# An antibody interface on a Ras-associating domain

The surface our binder covers consists of two strands, a neighbouring helix and the residues just beyond it, with hydrophobic side chains lying among lysines and arginines. It belongs to the Ras-associating domain of adenylate cyclase from Lachancea kluyveri.

Target: RRYAIRIFNIDDTFTTLSCTPNTTLQDMMPQLKRKFNVGQGSYQVSLKVGKLSKILRPTAKPILIQRRLLLLNGYLKSDPL

Starting antibody Fv: VH: EVQLVQSGAEVKKPGSSVKVSCKASGGSFEWSAFSWVRQAPGQGLEWMGGILVFFGNVNYAQKFQGRVTITADESTSTAYMELSSLRSEDTAVYYCARGNEGSPSGAASWGQGTLVTVSS VL: NFMLTQPHSVSESPGKTVTISCTRSSGSIGSNYVYWYQQRPGSAPTTVIYRNNKRPSGVPDRFSGSIDSSSNSASLTISGLKTEDEADYYCQSSDSSTDTEVFGGGTKLTVL

In silico complex, binder last:
Amino acid sequence: RRYAIRIFNIDDTFTTLSCTPNTTLQDMMPQLKRKFNVGQGSYQVSLKVGKLSKILRPTAKPILIQRRLLLLNGYLKSDPL
Amino acid sequence: EVQLVQSGAEVKKPGSSVKVSCKASGGSFEWSAFSWVRQAPGQGLEWMGGILVFFGNVNYAQKFQGRVTITADESTSTAYMELSSLRSEDTAVYYCARGNEGSPSGAASWGQGTLVTVSS
Amino acid sequence: NFMLTQPHSVSESPGKTVTISCTRSSGSIGSNYVYWYQQRPGSAPTTVIYRNNKRPSGVPDRFSGSIDSSSNSASLTISGLKTEDEADYYCQSSDSSTDTEVFGGGTKLTVL
């Protein structure tokens, strides 16, 4: 099953990519570079949730992370962190 | 099935440190929150601190700030609590607790407890 | 941090209903989820209520939790009391201003 995920650039522009639960950031990186029109090089993707931040590994699977965050987000809405 | 197994009882002298381990099985260790809660003889439950494993974020009760260190090791699925500068008042059973389904607070599972006795 | 105040002890006969209160000293009880733990003598705690009023799998439906904004308290209600319910009970809630957790002082339930 394919899903959509929104990835933000540092200037808060974003792009949406279609991927599966098994798609890794490494798999997505060529499309991200193309869609953000950035040059060749090494880039990182970080996850930010309120004050919490983590630089994600190339093997991270964004759809699975998003599913976990939806559970956490429901918690955060009812328990202001 | 989620299970938390803690290290064995310890007898310590005042001024020393103790490090208690909490090995988790079942569920996702990476997406777990762990709390450390102690109980002195005849007393109630006292929260010491907790960790969000994925983010590495740690919070401590003010009473223990500076004496307690909470860590997690994903490779062994083990959470740790280290309490330094031990006093006789630190004699207690120390519990680890793992958060409810995707919840960073509260507890769904509890370890069996680790008795730490501080004697002069 | 705020405090969570529980009665020191409560008692009731088998088959009856008991309610254990958990009153928050400052801020609203409704600002953060309340959890309830049961601890039998010599044992580790177990969770009987999470997120105010939800029961983990295996906890009988005679255990229920509620929130009362007017008294700024949470309550654990146990109906159809059984002798096996004799235990200490603790409430817990979060202090979002300090990112810490607060336990109530505990209530000894005696089933006579």
């Amino acid at each position: 099953r394919r899903y959509a995920i929104r990835i933000f650039n540092i200037d808060d522009t974003f792009t949406t990519l279609s991927c599966t639960p098994n798609t890794t950031l490494q798999d997505m990186m060529p499309q991200l570079k193309r869609k953000f029109n950035v040059g060749q090089g090494s880039y990182q993707v970080s996850l930010k949730v309120g004050k919490l931040s983590k630089i994600l590994r190339p093997t991270a699977k964004p759809i699975l992370i998003q599913r976990r965050l939806l559970l956490l987000n429901g918690y955060l809405k009812s328990d202001p962190l | 099935e989620v299970q938390l197994v803690q290290s064995g009882a310890e007898v310590k002298k005042p001024g020393s440190s103790v490090k208690v381990s909490c090995k988790a099985s079942g569920g996702s260790f990476e997406w777990s929150a762990f709390s450390w809660v102690r109980q002195a003889p005849g007393q109630g439950l006292e929260w010491m601190g907790g960790i969000l494993v994925f983010f590495g974020n740690v919070n401590y009760a003010q009473k223990f700030q500076g004496r307690v260190t909470i860590t997690a090791d994903e490779s062994t699925s083990t959470a740790y609590m280290e309490l330094s500068s031990l006093r006789s008042e630190d004699t207690a059973v120390y519990y680890c607790a793992r958060g409810n389904e995707g919840s960073p607070s509260g507890a769904a599972s509890w370890g069996q407890g680790t008795l730490v006795t501080v004697s002069s | 941090n705020f405090m969570l105040t529980q009665p020191h002890s409560v008692s009731e006969s088998p088959g009856k209903t008991v309610t254990i209160s958990c009153t928050r000293s400052s801020g609203s009880i409704g600002s953060n989820y309340v959890y309830w733990y049961q601890q039998r003598p010599g044992s580790a705690p177990t969770t009987v209520i999470y997120r105010n009023n939800k029961r983990p799998s295996g906890v009988p439906d005679r255990f229920s939790g509620s929130i009362d904004s007017s008294s700024n308290s949470a309550s654990l209600t146990i109906s159809g009391l059984k002798t096996e319910d004799e235990a200490d009970y603790y409430c817990q809630s979060s202090d979002s201003s300090t990112d810490t957790e607060v336990f109530g002082g505990g209530t000894k339930l005696t089933v006579l």

All structures and outcomes here are computed, so experiments might tell a different story. H: and L: mark the binder's heavy and light chains, and unprefixed residues belong to the target. Numbering runs sequentially along each chain rather than by an antibody scheme. Each mutant is made from, and compared with, the best design so far, called the incumbent.

## The aromatic contacts and the CDR3 loops

The first mutant combines H:F54Y, L:Y33L, L:R51Y and L:D99Y. Originally, H:Phe54 lies against Leu47 and Lys54, L:Tyr33 rests on Tyr75, L:Arg51 grazes Tyr75, and L:Asp99 forms a salt bridge with Lys51. Our model estimates that these swaps diminish binding. It cannot place the mutant reliably, and no single swap can be blamed.

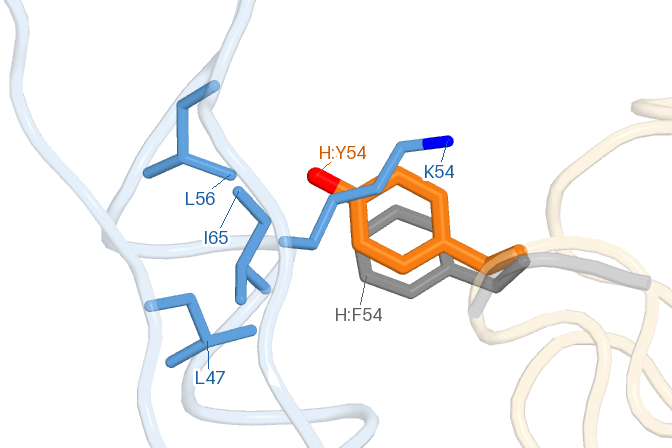
H:F54Y beside Leu47, Lys54, Leu56 and Ile65, with the old side chain gray, the new one orange and target residues blue. Dashes in these pictures mark polar contacts in a single prediction; some don't hold up in repeat predictions, and the text doesn't count them.

H:G99K replaces a CDR-H3 glycine that has no lasting target contact. With this swap, the binder is predicted to grip about the same, so the incumbent stays. The pose shifts, and the lysine reaches Tyr75, the charge of Asp79 and the backbone of Pro80. The cost of taking a charge out of water may offset these contacts.

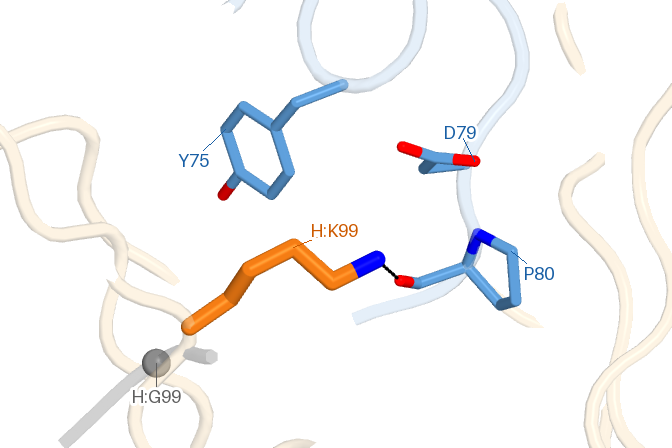
H:G99K with Tyr75, Asp79 and Pro80.

H:G106I and L:E101D also replace residues without steady contacts. The computed outcome is a complex of about unchanged stability, and neither swap is kept. In a shifted pose, L:Asp101 touches Pro80 and hydrogen-bonds to the Leu81 backbone, while H:Ile106 finds no partner. Added contacts need not improve a design.

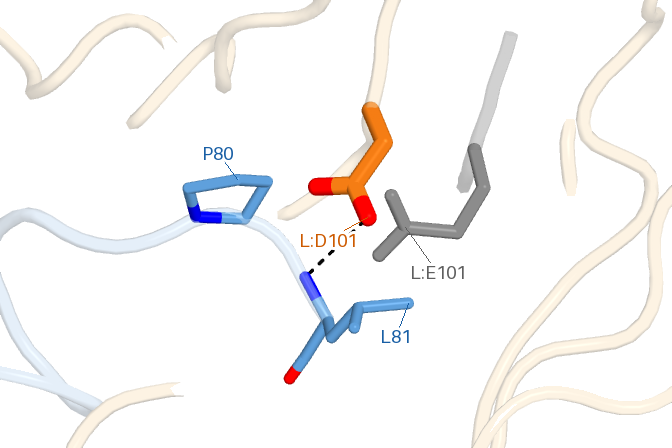
L:E101D with Pro80 and Leu81.

H:W31L replaces a tryptophan lying across Ile65, Arg68 and Leu69 on the helix. Our model estimates that this weakens binding. No dependable pose emerges, but leucine is plausibly too small to cover what the broad indole ring covers.

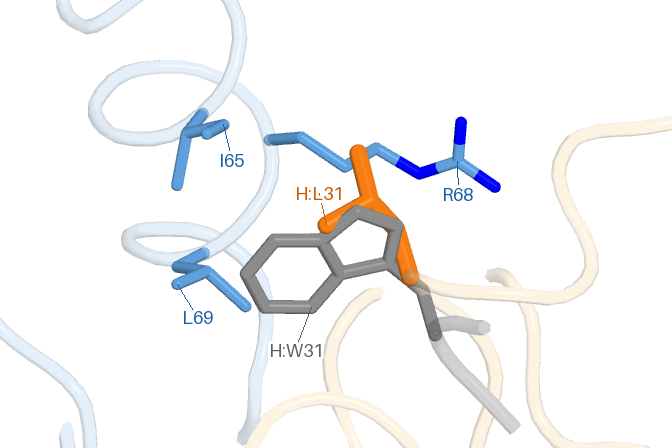
H:W31L with Ile65, Arg68 and Leu69.

The next mutant joins H:G99K and L:E101D with H:E101F, all at positions lacking steady contact in the incumbent. It is predicted to grip the target better, and all three swaps carry forward. The pose shifts: H:Phe101 settles on Leu72 and Tyr75, while H:Lys99 and L:Asp101 hydrogen-bond to the backbone of the target's C-terminal tail. An aromatic ring should suit that hydrophobic patch better than glutamate, but H:E101F is not tested alone and may need its companions.

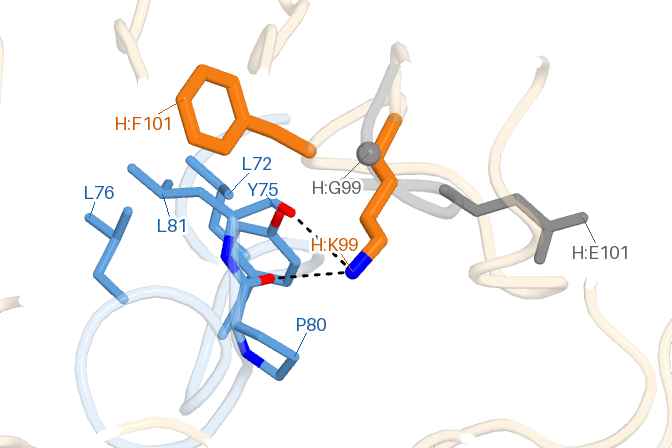
H:E101F and H:G99K with Leu72, Tyr75, Leu76, Pro80 and Leu81, the old binder overlaid on the new pose.

## The tail and the strands

H:G50L and L:S94M enlarge two residues beside the tail: H:Gly50 brushes Leu81, and L:Ser94 sits against Pro80. The modelled outcome is a less stable complex. Leucine now meets Leu81 and methionine reaches Asp79 and Pro80, but H:Leu52 and the H:Lys99 hydrogen bond both let go of Leu81. The extra bulk may displace useful contacts.

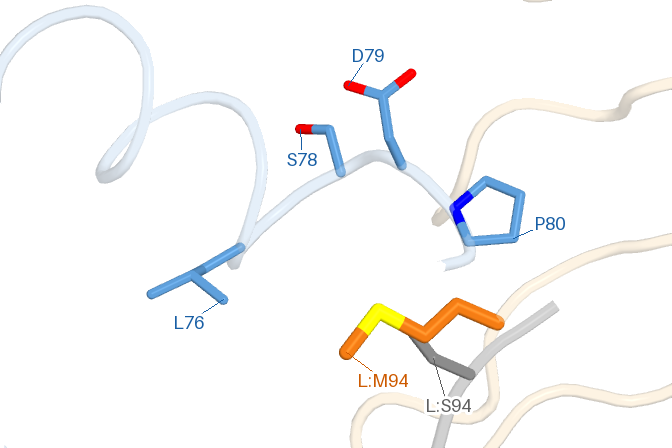
L:S94M with Leu76, Ser78, Asp79 and Pro80.

H:N57V changes an asparagine resting on the target's Leu52. By our model's estimate, binding diminishes. Valine keeps that contact, yet the light chain loses its salt bridge to Lys51 and a hydrogen bond to the Lys77 backbone, suggesting an indirect cost.

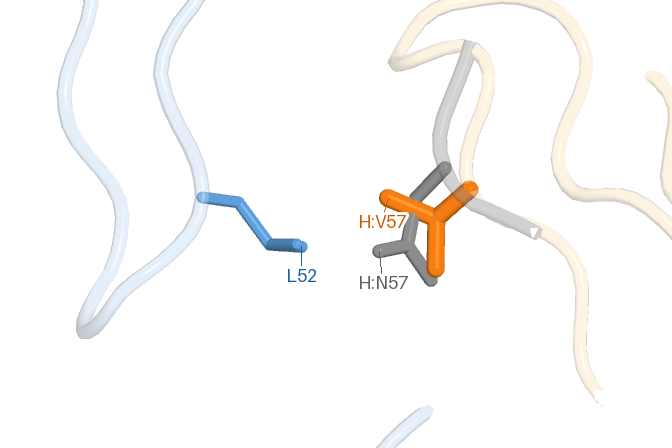
H:N57V with Leu52 of the target.

Now consider H:F55W, H:N100D, H:G102L and H:G106I together. H:Phe55 covers the strand residues Leu47, Val49, Leu52, Ser53 and Lys54. H:Asn100 hydrogen-bonds to Arg68, H:Gly102 skims Arg68 and Leu71, and H:Gly106 has no steady partner. With these swaps, the binder is expected to grip better, and it becomes the incumbent.

H:Trp55 keeps the strand contacts and extends to Leu69, H:Leu102 leans on Arg68, and H:Ile106 now meets Tyr75, while H:Asp100 makes no steady contact. Broader hydrophobic coverage probably outweighs the lost hydrogen bond, though this mutant alone cannot divide the credit.

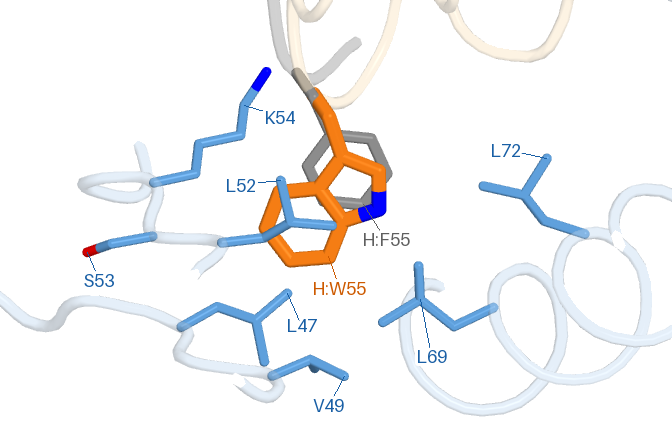
H:F55W with Leu47, Val49, Leu52, Ser53, Lys54, Leu69 and Leu72.

H:N57S shortens an asparagine that no longer holds Leu52 in this incumbent. The predicted outcome is a slightly more stable complex, and the swap is kept. Serine makes no steady contact either, so contacts do not explain the gain.

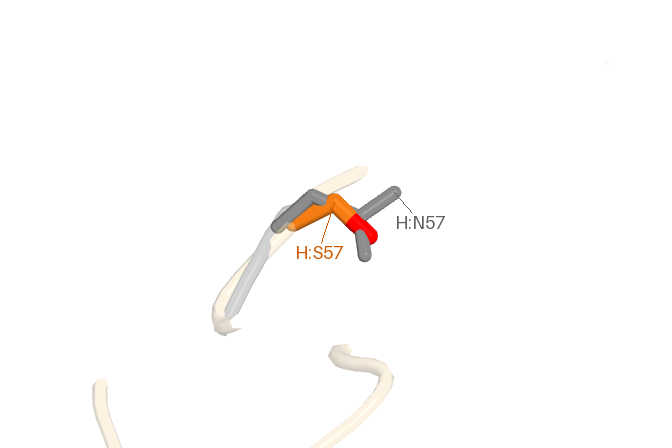
H:N57S, with no target residue near enough to draw.

## Along the helix and its flanks

Another mutant carries H:S35F, H:I106W, L:N32L and L:R51K. Beforehand, H:Ser35 and L:Asn32 hydrogen-bond to the backbones of Leu81 and Lys77 respectively, H:Ile106 touches Tyr75, and L:Arg51 pairs with Asp79. Our model estimates that binding falls sharply. The tryptophan meets Gly74 and Tyr75 and the leucine meets Ser78 and Pro80, but H:Phe35 and L:Lys51 are disengaged. Losing the original polar links may be the cost, even though other residues form new ones.

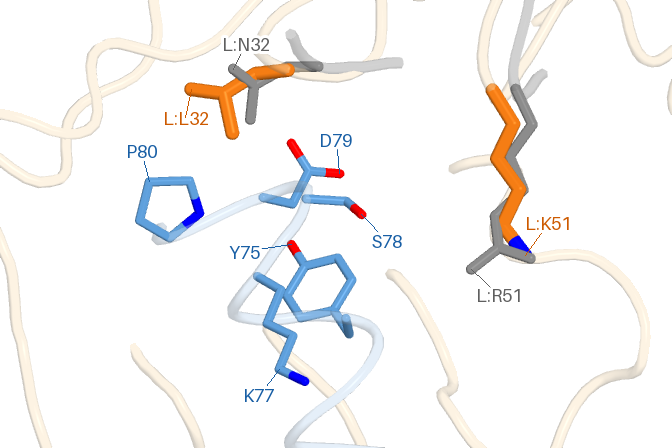
L:N32L and L:R51K with Tyr75, Lys77, Ser78, Asp79 and Pro80.

H:W31Q and H:L102Q replace two residues that share Arg68, the tryptophan also covering Ile65 and Leu69. This binder is predicted to grip far worse, and its placement is uncertain. Polar glutamines probably make a poor cover for this largely hydrophobic helix face.

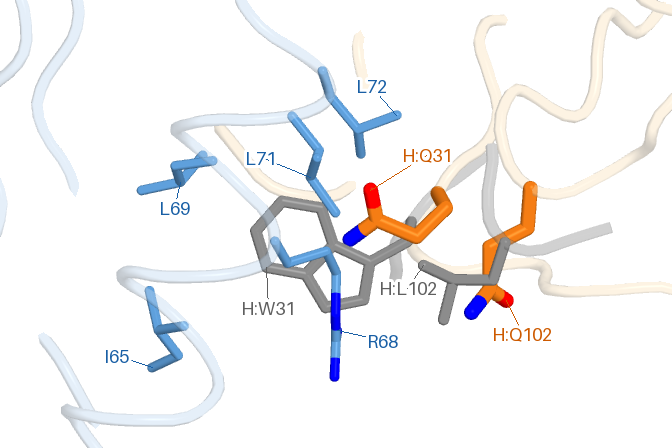
H:W31Q and H:L102Q with Ile65, Arg68, Leu69, Leu71 and Leu72.

H:W55F restores phenylalanine where tryptophan spans the strands and Leu69. The computed outcome is a destabilized complex. The smaller ring keeps the hydrophobic partners and adds Leu72, but releases Ser53 and Lys54. This single swap supports a contribution from H:Trp55 itself, probably because indole can reach the helix and strand edge at once.

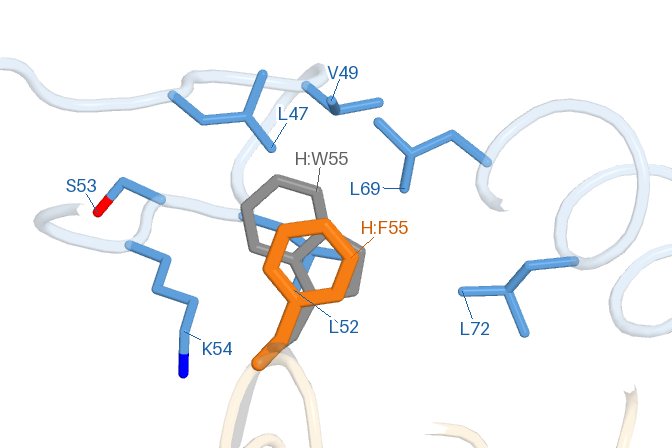
H:W55F with Leu47, Val49, Leu52, Ser53, Lys54, Leu69 and Leu72.

H:L102W enlarges the leucine lying against Arg68. Our model estimates that this greatly diminishes binding. Tryptophan still touches Arg68 and H:Phe101 gains contacts there, but H:Phe54 leaves Ile65 and H:Glu74 loses its salt bridge to Arg57. Accommodating the ring may disturb the wider interface.

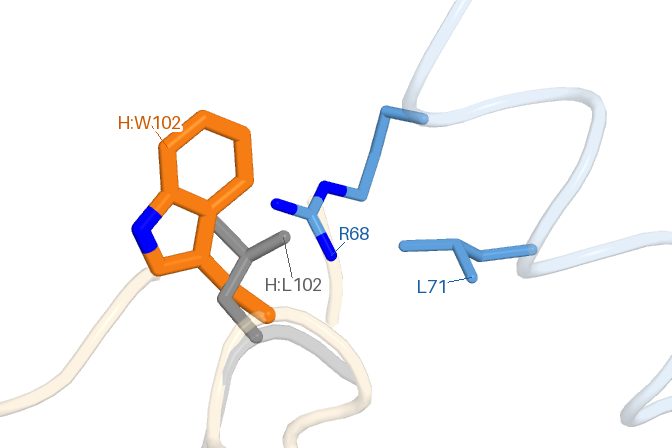
H:L102W with Arg68 and Leu71.

H:V58T comes paired with L:Y33N. H:Val58 has no steady contact, while L:Tyr33 lies against Ser78 and Asp79 and shares a backbone hydrogen bond with Ser78. With both swaps, the binder is predicted to grip slightly better, and they are kept. L:Asn33 preserves the backbone bond and adds hydrogen bonds to Ser78 and Asp79. A small amide plausibly suits this polar spot, though H:Thr58 could help without touching the target.

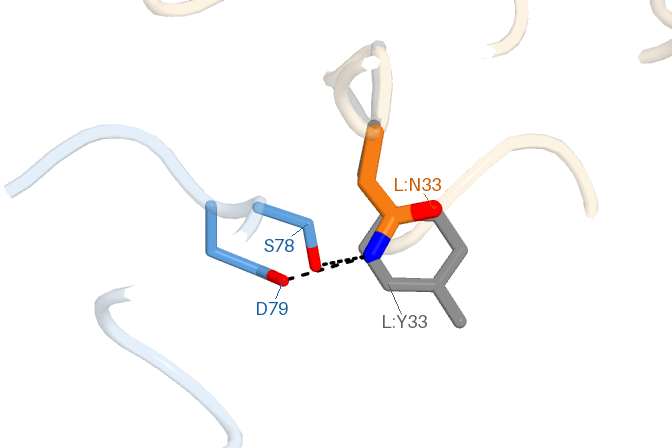
L:Y33N with Ser78 and Asp79.

## The interface as a whole

This last incumbent is the best design, with predicted binding far better than at the start. It carries H:F55W, H:N57S, H:V58T, H:G99K, H:N100D, H:E101F, H:G102L, H:G106I, L:Y33N and L:E101D.

Final sequence: VH: EVQLVQSGAEVKKPGSSVKVSCKASGGSFEWSAFSWVRQAPGQGLEWMGGILVFWGSTNYAQKFQGRVTITADESTSTAYMELSSLRSEDTAVYYCARKDFLSPSIAASWGQGTLVTVSS VL: NFMLTQPHSVSESPGKTVTISCTRSSGSIGSNNVYWYQQRPGSAPTTVIYRNNKRPSGVPDRFSGSIDSSSNSASLTISGLKTEDEADYYCQSSDSSTDTDVFGGGTKLTVL

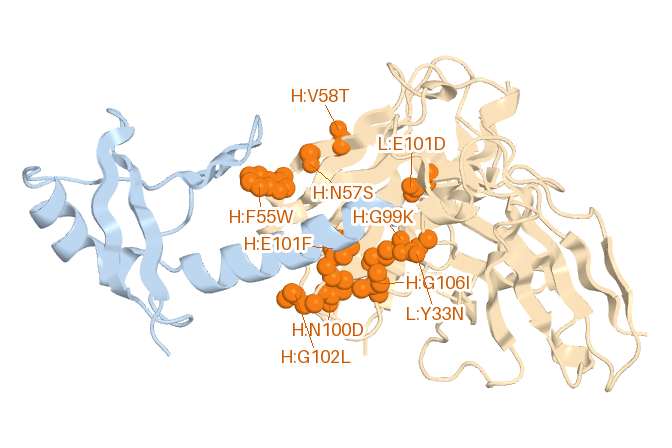
The final complex, with the target pale blue, the binder pale orange and side chains that differ from the start as orange spheres.

The predictions favor an aromatic core: H:Trp31 on the helix, H:Phe54 and H:Trp55 between strands and helix, and H:Phe101 on Leu72 and Tyr75. Beside it, they favor medium aliphatic side chains, H:Leu102 against Arg68 and H:Ile106 against Tyr75. The tail from Ser78 to Leu81 is best served by polar partners, namely H:Ser35, H:Lys99, L:Asn33, L:Arg51 and L:Asp101, although that evidence comes mostly from combined swaps.

The same predictions advise against shrinking either interface tryptophan, putting tryptophan in place of H:Leu102, crowding the tail, or trading its hydrogen bonds for hydrophobic bulk.